Interviewer: How does a small helical binder grip a surface that mixes alanines, prolines and other nonpolar residues with scattered charges? That is the problem on elongation factor Ts from Synechococcus elongatus.

The target sequence is: MAEISAKLVKELREKTGAGMMDCKKALNENDGDLQKAIEWLRQKGIASAEKKSGRTAAEGLVGSYIHTGGRVGVLVEVNCETDFVARGDKFQELVRSIAMQIAACPNVEFVKVEDIPAEIAEREKAIEMGRDDLANKPENIREKIVVGRIEKRLKELTLLDQPYIRDPNISVAELVKQSIAELGENIQVRRFTRFVLGEGIEKAESDFAAEVAAQAAAAQS

The starting 63-residue minibinder is: SEEKDDELIVSVFYLLRKRKHRMSKKQLKEKKREAMDILKKAGISERVKNAVKTLFDLVIKKK

In silico complex, binder last:
């Protein structure tokens, strides 16, 4: 058996937040390959989180985020099982990250697909069924194409299906599952609201590149 | 600071998601190049640049 260095275990622990013994096991199972060990731990965490997802979670936090400049504000309720976890730094950091995610995703109106009202789903279906690019296709083929399009459009409206802003290689759903595994409790994003200054009122848009430059300059000040 | 980096990511993500439906794949690639150049010249951290790059790539792939 190859010995896994303490330095490599420490690096994995720093990258993943997993316990020391779990990091040692992951490296042993993956012959010291750091990237494979990271993925191994991610998959284990997802499976563990799924086992906990049915537990009642009535504790938690109402988190908030006001984006710089005061133009976007978010309130979000995130539940966990105990007050101990709710008061913990890691849970509070998760809640703030979710609030920031909501602020960054102006098109997101629901936590998950199951929350989308049937009338909205039916409206999207009617729009997709009426598109000209389907006019010459048999009805059974049109229906299959429309189902796929609706699924994509509905996922665009849900928080859990969005790429996480700090690591867009994972979804917000995966972030939540990783947090369940780390904290040992069920965690659910229950609901949110978002205000955007001037939403629904016509206003001129600024240039995209100019906006990025202004934000980058502000971040360096 | 890590907080300012996160705020920048939120701002860029918001702008891109708000405007992506009005842009072609070609236009999105142009905006990606412009944004990455601006962030590089401003000395923005690699963490922010990588998040923004990945986000653009995901949006472009879905076009």

Designer: The structures here are computed, so every effect on binding is a prediction, not a measurement. The binder's first helix lies between the target's A104 and P106 on one side and its C-terminal helix on the other. The second helix also meets that target helix, and the third reaches the target loop around P168.

Interviewer: Is the first trial, Y14F/K31Y, likely to harm binding?

Designer: No, it is predicted to be neutral. Without its hydroxyl, binder residue 14 keeps target A104 and P106, adds V72 and V196, and makes a backbone hydrogen bond to A104. Binder Y31 rests on target F208, as the lysine does. The starting design remains the current lead.

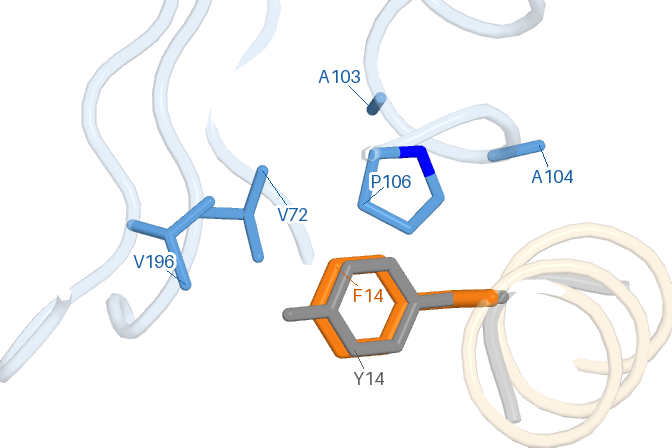
Y14F is shown near target V72, A104, P106 and V196, with the old side chain gray, the new one orange and target residues blue. Throughout, dashed lines are the polar contacts of just the one model drawn; the text goes by what most predictions agree on, which may be fewer bonds.

Interviewer: Is V12I/K31Y/A51I an upgrade over the current lead?

Designer: Yes, it's a predicted upgrade, and all three changes carry forward. In the third helix, alanine 51 only grazes the target, while isoleucine lies against target R166 and P168. Binder L55 also reaches P168. Neither I12 nor Y31 holds a lasting target contact here, so better loop packing is a plausible cause, though no change is isolated.

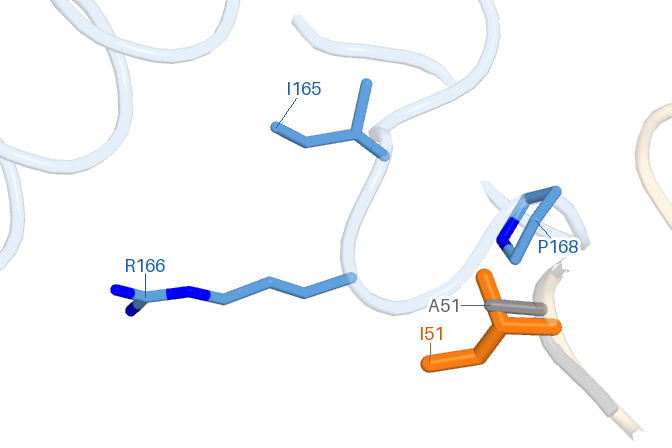
A51I is shown beside target I165, R166 and P168.

Interviewer: How does F13Y compare with the current lead?

Designer: It is predicted to outperform it by a wide margin, and it is kept. Either ring on this first-helix position sits against target A104, C105 and I165. Binder R17 regains target C105, while binder L58 loses target P168. The added hydroxyl may suit a partly exposed site, but the contacts don't explain so large a gain.

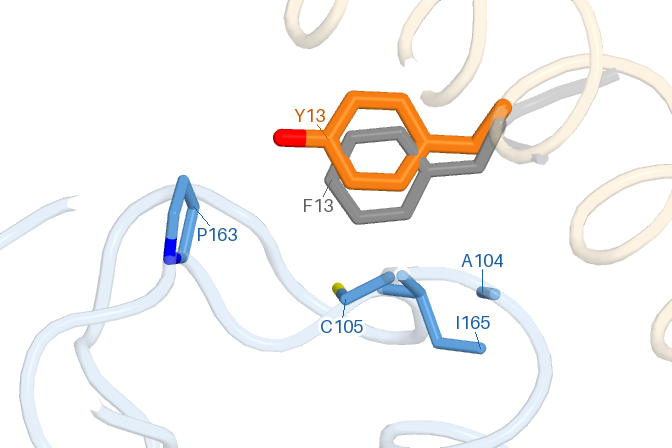
F13Y is shown with target A104, C105, P163 and I165, the old binder overlaid on the new pose.

Interviewer: Is G43S likely to reinforce the interaction?

Designer: No, predicted binding stays about the same, so glycine remains. Either residue in this binder loop only skims target Q220. Binder R19 loses a salt bridge to target E205, and binder I44 leaves Q220, at no evident cost.

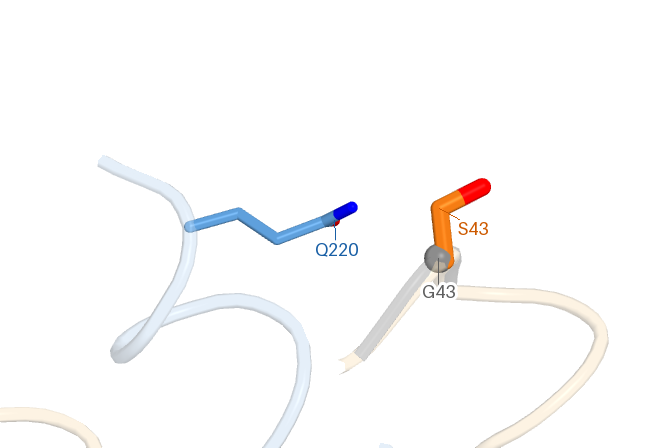
G43S is shown near target Q220.

Interviewer: Is Y14F/A42Y likely to hurt binding?

Designer: No, it is expected to be neutral, and the pair is set aside. Binder F14 again adds target V196 and the backbone bond to A104. On the second helix, Y42 stretches across target A213, A216 and A217, where alanine hardly reaches. Covering more surface doesn't guarantee a better prediction.

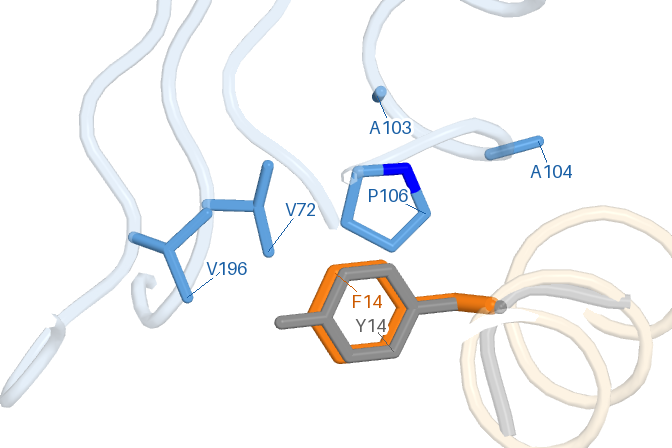
Y14F is shown among target V72, A103, A104, P106 and V196.

Interviewer: Is R19M an upgrade?

Designer: No, it's a predicted downgrade, so arginine stays. From the first helix, R19 forms a salt bridge with target E205, hydrogen-bonds to S206 and leans on F208. Methionine keeps only F208. Losing those polar links together probably outweighs gains elsewhere, including a salt bridge from binder K62 to target E156.

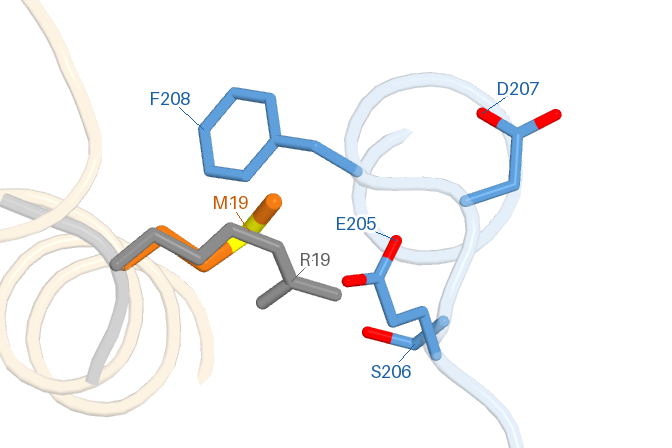
R19M is shown with target E205, S206, D207 and F208.

Interviewer: How does E7F/T54K fare against the current lead?

Designer: It is predicted to underperform badly and is dropped. In the first helix, F7 keeps the glutamate's contact with target T68 and adds Y65 and M100. In the third, K54 meets target P168, as threonine does. The ring may fit poorly, or the added net positive charge may be unwelcome near the target's arginines, but the contacts don't identify the cause.

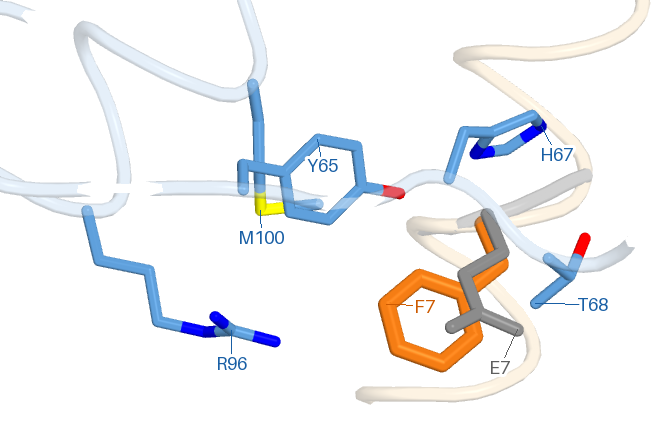
E7F is shown with target Y65, H67, T68, R96 and M100.

Interviewer: Is E3N/Y14I likely to strengthen the interaction?

Designer: No, it is expected to undermine it, and neither change is kept. Binder residue 3 trades its salt bridge with target R96 for a hydrogen bond. Binder I14 touches target A103 and A104 but loses V72 and P106, and binder V10 loses target M100 and A103. Either the missing charge or the shorter, branched side chain could be responsible.

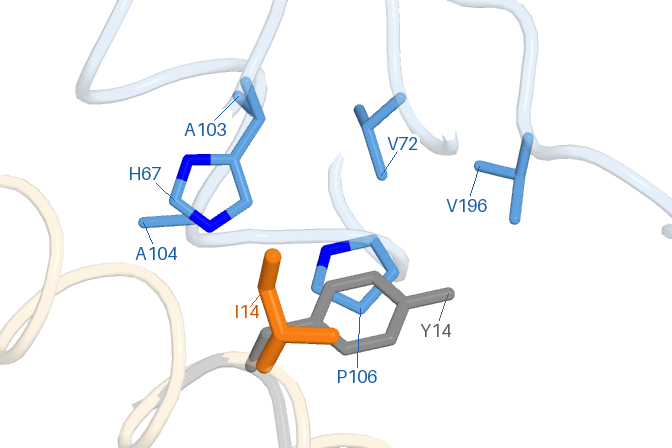
Y14I is shown near target V72, A103, A104 and P106.

Interviewer: Is R17N/A42Y likely to be harmful?

Designer: No, it is predicted to help slightly, and it becomes the current lead. In the first helix, N17 gives up arginine's contacts with target C105 and Q162, but hydrogen-bonds to the A104 backbone and nestles against P106 and N107. Binder Y42 again covers the alanines of the target's C-terminal helix. A short amide may suit that accessible backbone, though neither change is tried alone.

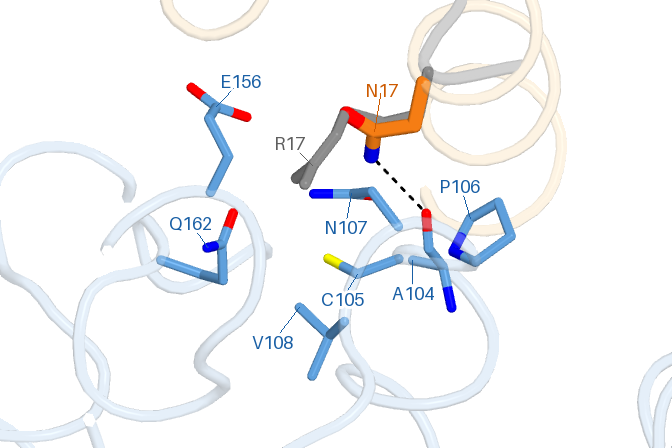
R17N is shown with target A104, C105, P106, N107 and Q162.

Interviewer: Is I51N an upgrade over that design?

Designer: No, the prediction is a sideways move, so isoleucine stays. Binder N51 keeps target P168 and swaps packing against R166 for a hydrogen bond to the I165 backbone. Elsewhere, binder L58 regains P168, while binder E3 loses its salt bridge. The loop seems to accept either a polar or a nonpolar partner.

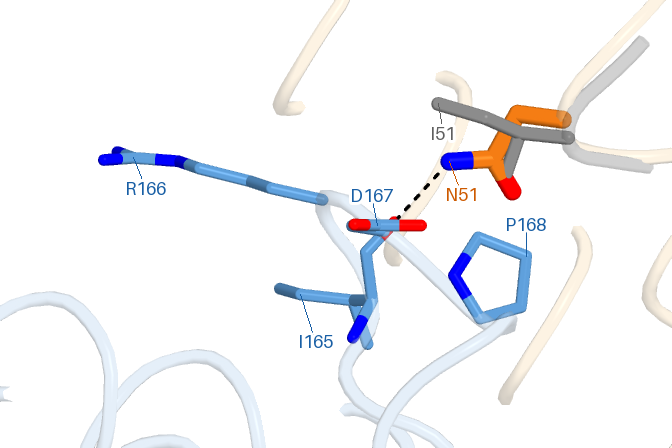
I51N is shown beside target I165, R166, D167 and P168.

Interviewer: How does Y14Q/I51T measure up?

Designer: It probably underperforms the current lead in modelled binding, so it is discarded. Binder Q14 retains target A104 and P106, backbone bond included, but loses V72. Binder T51 keeps target P168 but loses R166. Since position 51 tolerates asparagine, I suspect the lost ring at 14, although threonine could contribute.

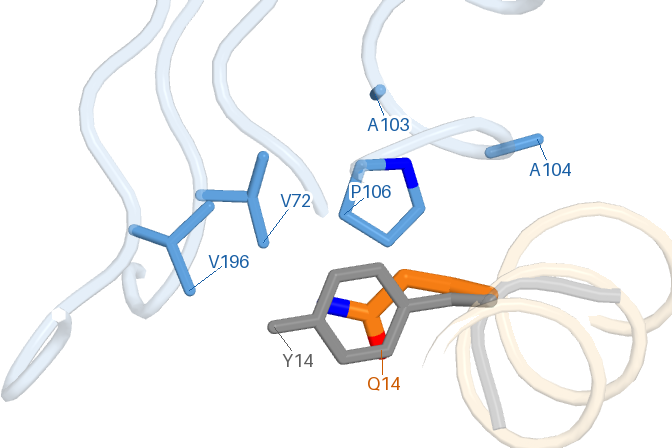
Y14Q is shown among target V72, A104, P106 and V196.

Interviewer: Is the interaction likely to be reinforced by I9M/L39Y?

Designer: No, it is predicted to weaken, and the current lead stands. M9 in the first helix settles on target I165, and Y39 in the second on target V212 and A216, where the old residues make only glancing contact. However, binder E3 loses its salt bridge to target R96, and binder D6 its packing against target R166. The longer side chains may shift neighboring contacts.

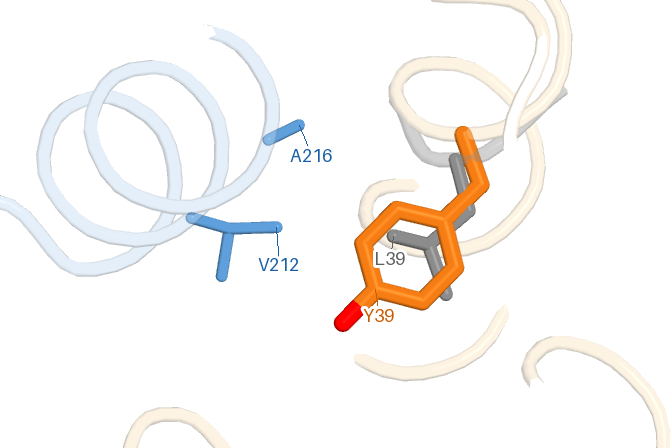
L39Y is shown with target V212 and A216.

Interviewer: Is Y14F/E34Q likely to damage binding?

Designer: No, a slight benefit is predicted, and both changes carry forward. Binder F14 adds target V196 to the tyrosine's contacts, fitting a nonpolar patch. Residue 34, in the second helix, only brushes target F208 and A209 either way. Y14F is also in two neutral pairs, so I can't credit it alone.

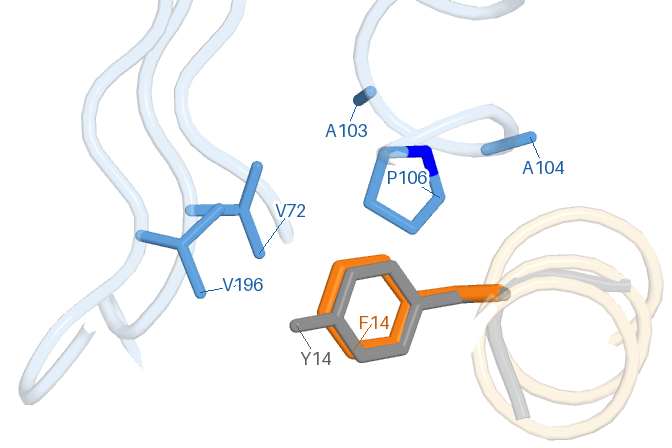
Y14F is shown against target V72, A104, P106 and V196.

Interviewer: Is R19Y an upgrade?

Designer: No, it's a computed downgrade and is not adopted. Binder Y19 keeps the hydrogen bonds to target S206 and the contact with F208, and adds a hydrogen bond to E211, but loses E205. Methionine loses E205 too, suggesting that a long, positive side chain suits this acidic stretch. Still, that salt bridge disappears harmlessly with G43S, so it may not be the whole explanation.

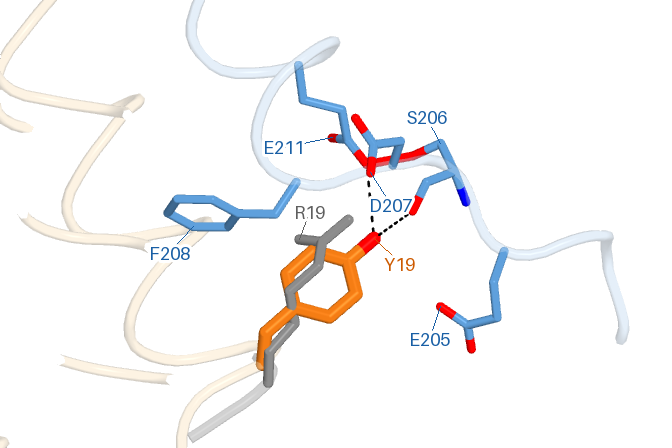
R19Y is shown with target E205, S206, F208 and E211.

Interviewer: How does I9W compare with the current lead?

Designer: It is predicted to fall far short, so isoleucine stays. Binder I9 scarcely meets target I165, whereas tryptophan presses on I165 and R166. Meanwhile, binder E3 loses its salt bridge, and binder D6 and L8 lose packing against target R166 and A219, respectively. The E3 and D6 losses echo the trial containing I9M, suggesting that extra bulk here unseats the start of the helix.

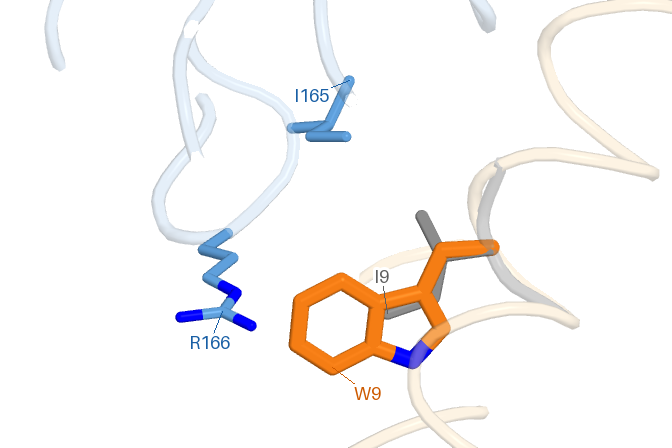
I9W is shown beside target I165 and R166.

Interviewer: Which design is best overall?

Designer: The one carrying V12I/F13Y/Y14F/R17N/K31Y/E34Q/A42Y/A51I. It is predicted to bind far better than the start, with a confidently modelled interface.

Its sequence is: SEEKDDELIVSIYFLLNKRKHRMSKKQLKEYKRQAMDILKKYGISERVKNIVKTLFDLVIKKK

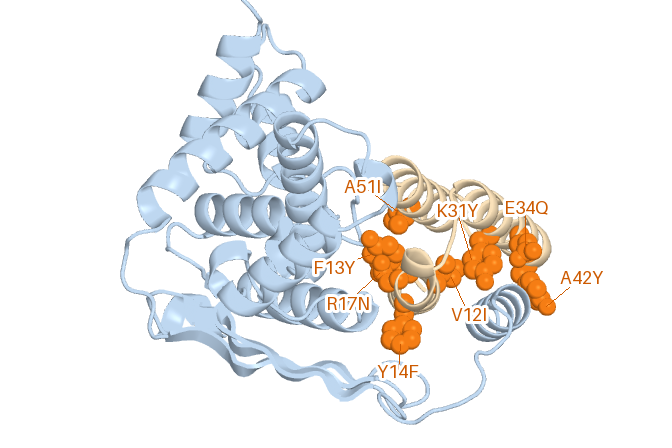
The whole final complex is shown with the target pale blue, the binder pale orange and side chains that differ from the start as orange spheres.

Interviewer: So what does this target want from a binder?

Designer: The predictions favor a first helix with two rings around target A104: tyrosine at 13, the clearest single gain, and phenylalanine or tyrosine at 14. That helix also carries V10 against the same patch, N17 bonding to target backbone, and R19 facing target E205 and S206, where arginine beats both replacements.

On the flanks, the favored design lays binder I38 and Y42 over the target's alanine-rich helix and Y31 on target F208, with isoleucine or asparagine at 51 beside target P168. The kept flank changes arrive in groups, so their individual worth is uncertain.

The predictions argue against tryptophan at binder position 9 and against trading away R19. Less directly, they disfavor removing the ring at 14, and they strongly disfavor E7F/T54K as a pair. A bigger side chain can touch more of this target and still lower predicted binding, so weigh each new contact against what is lost elsewhere.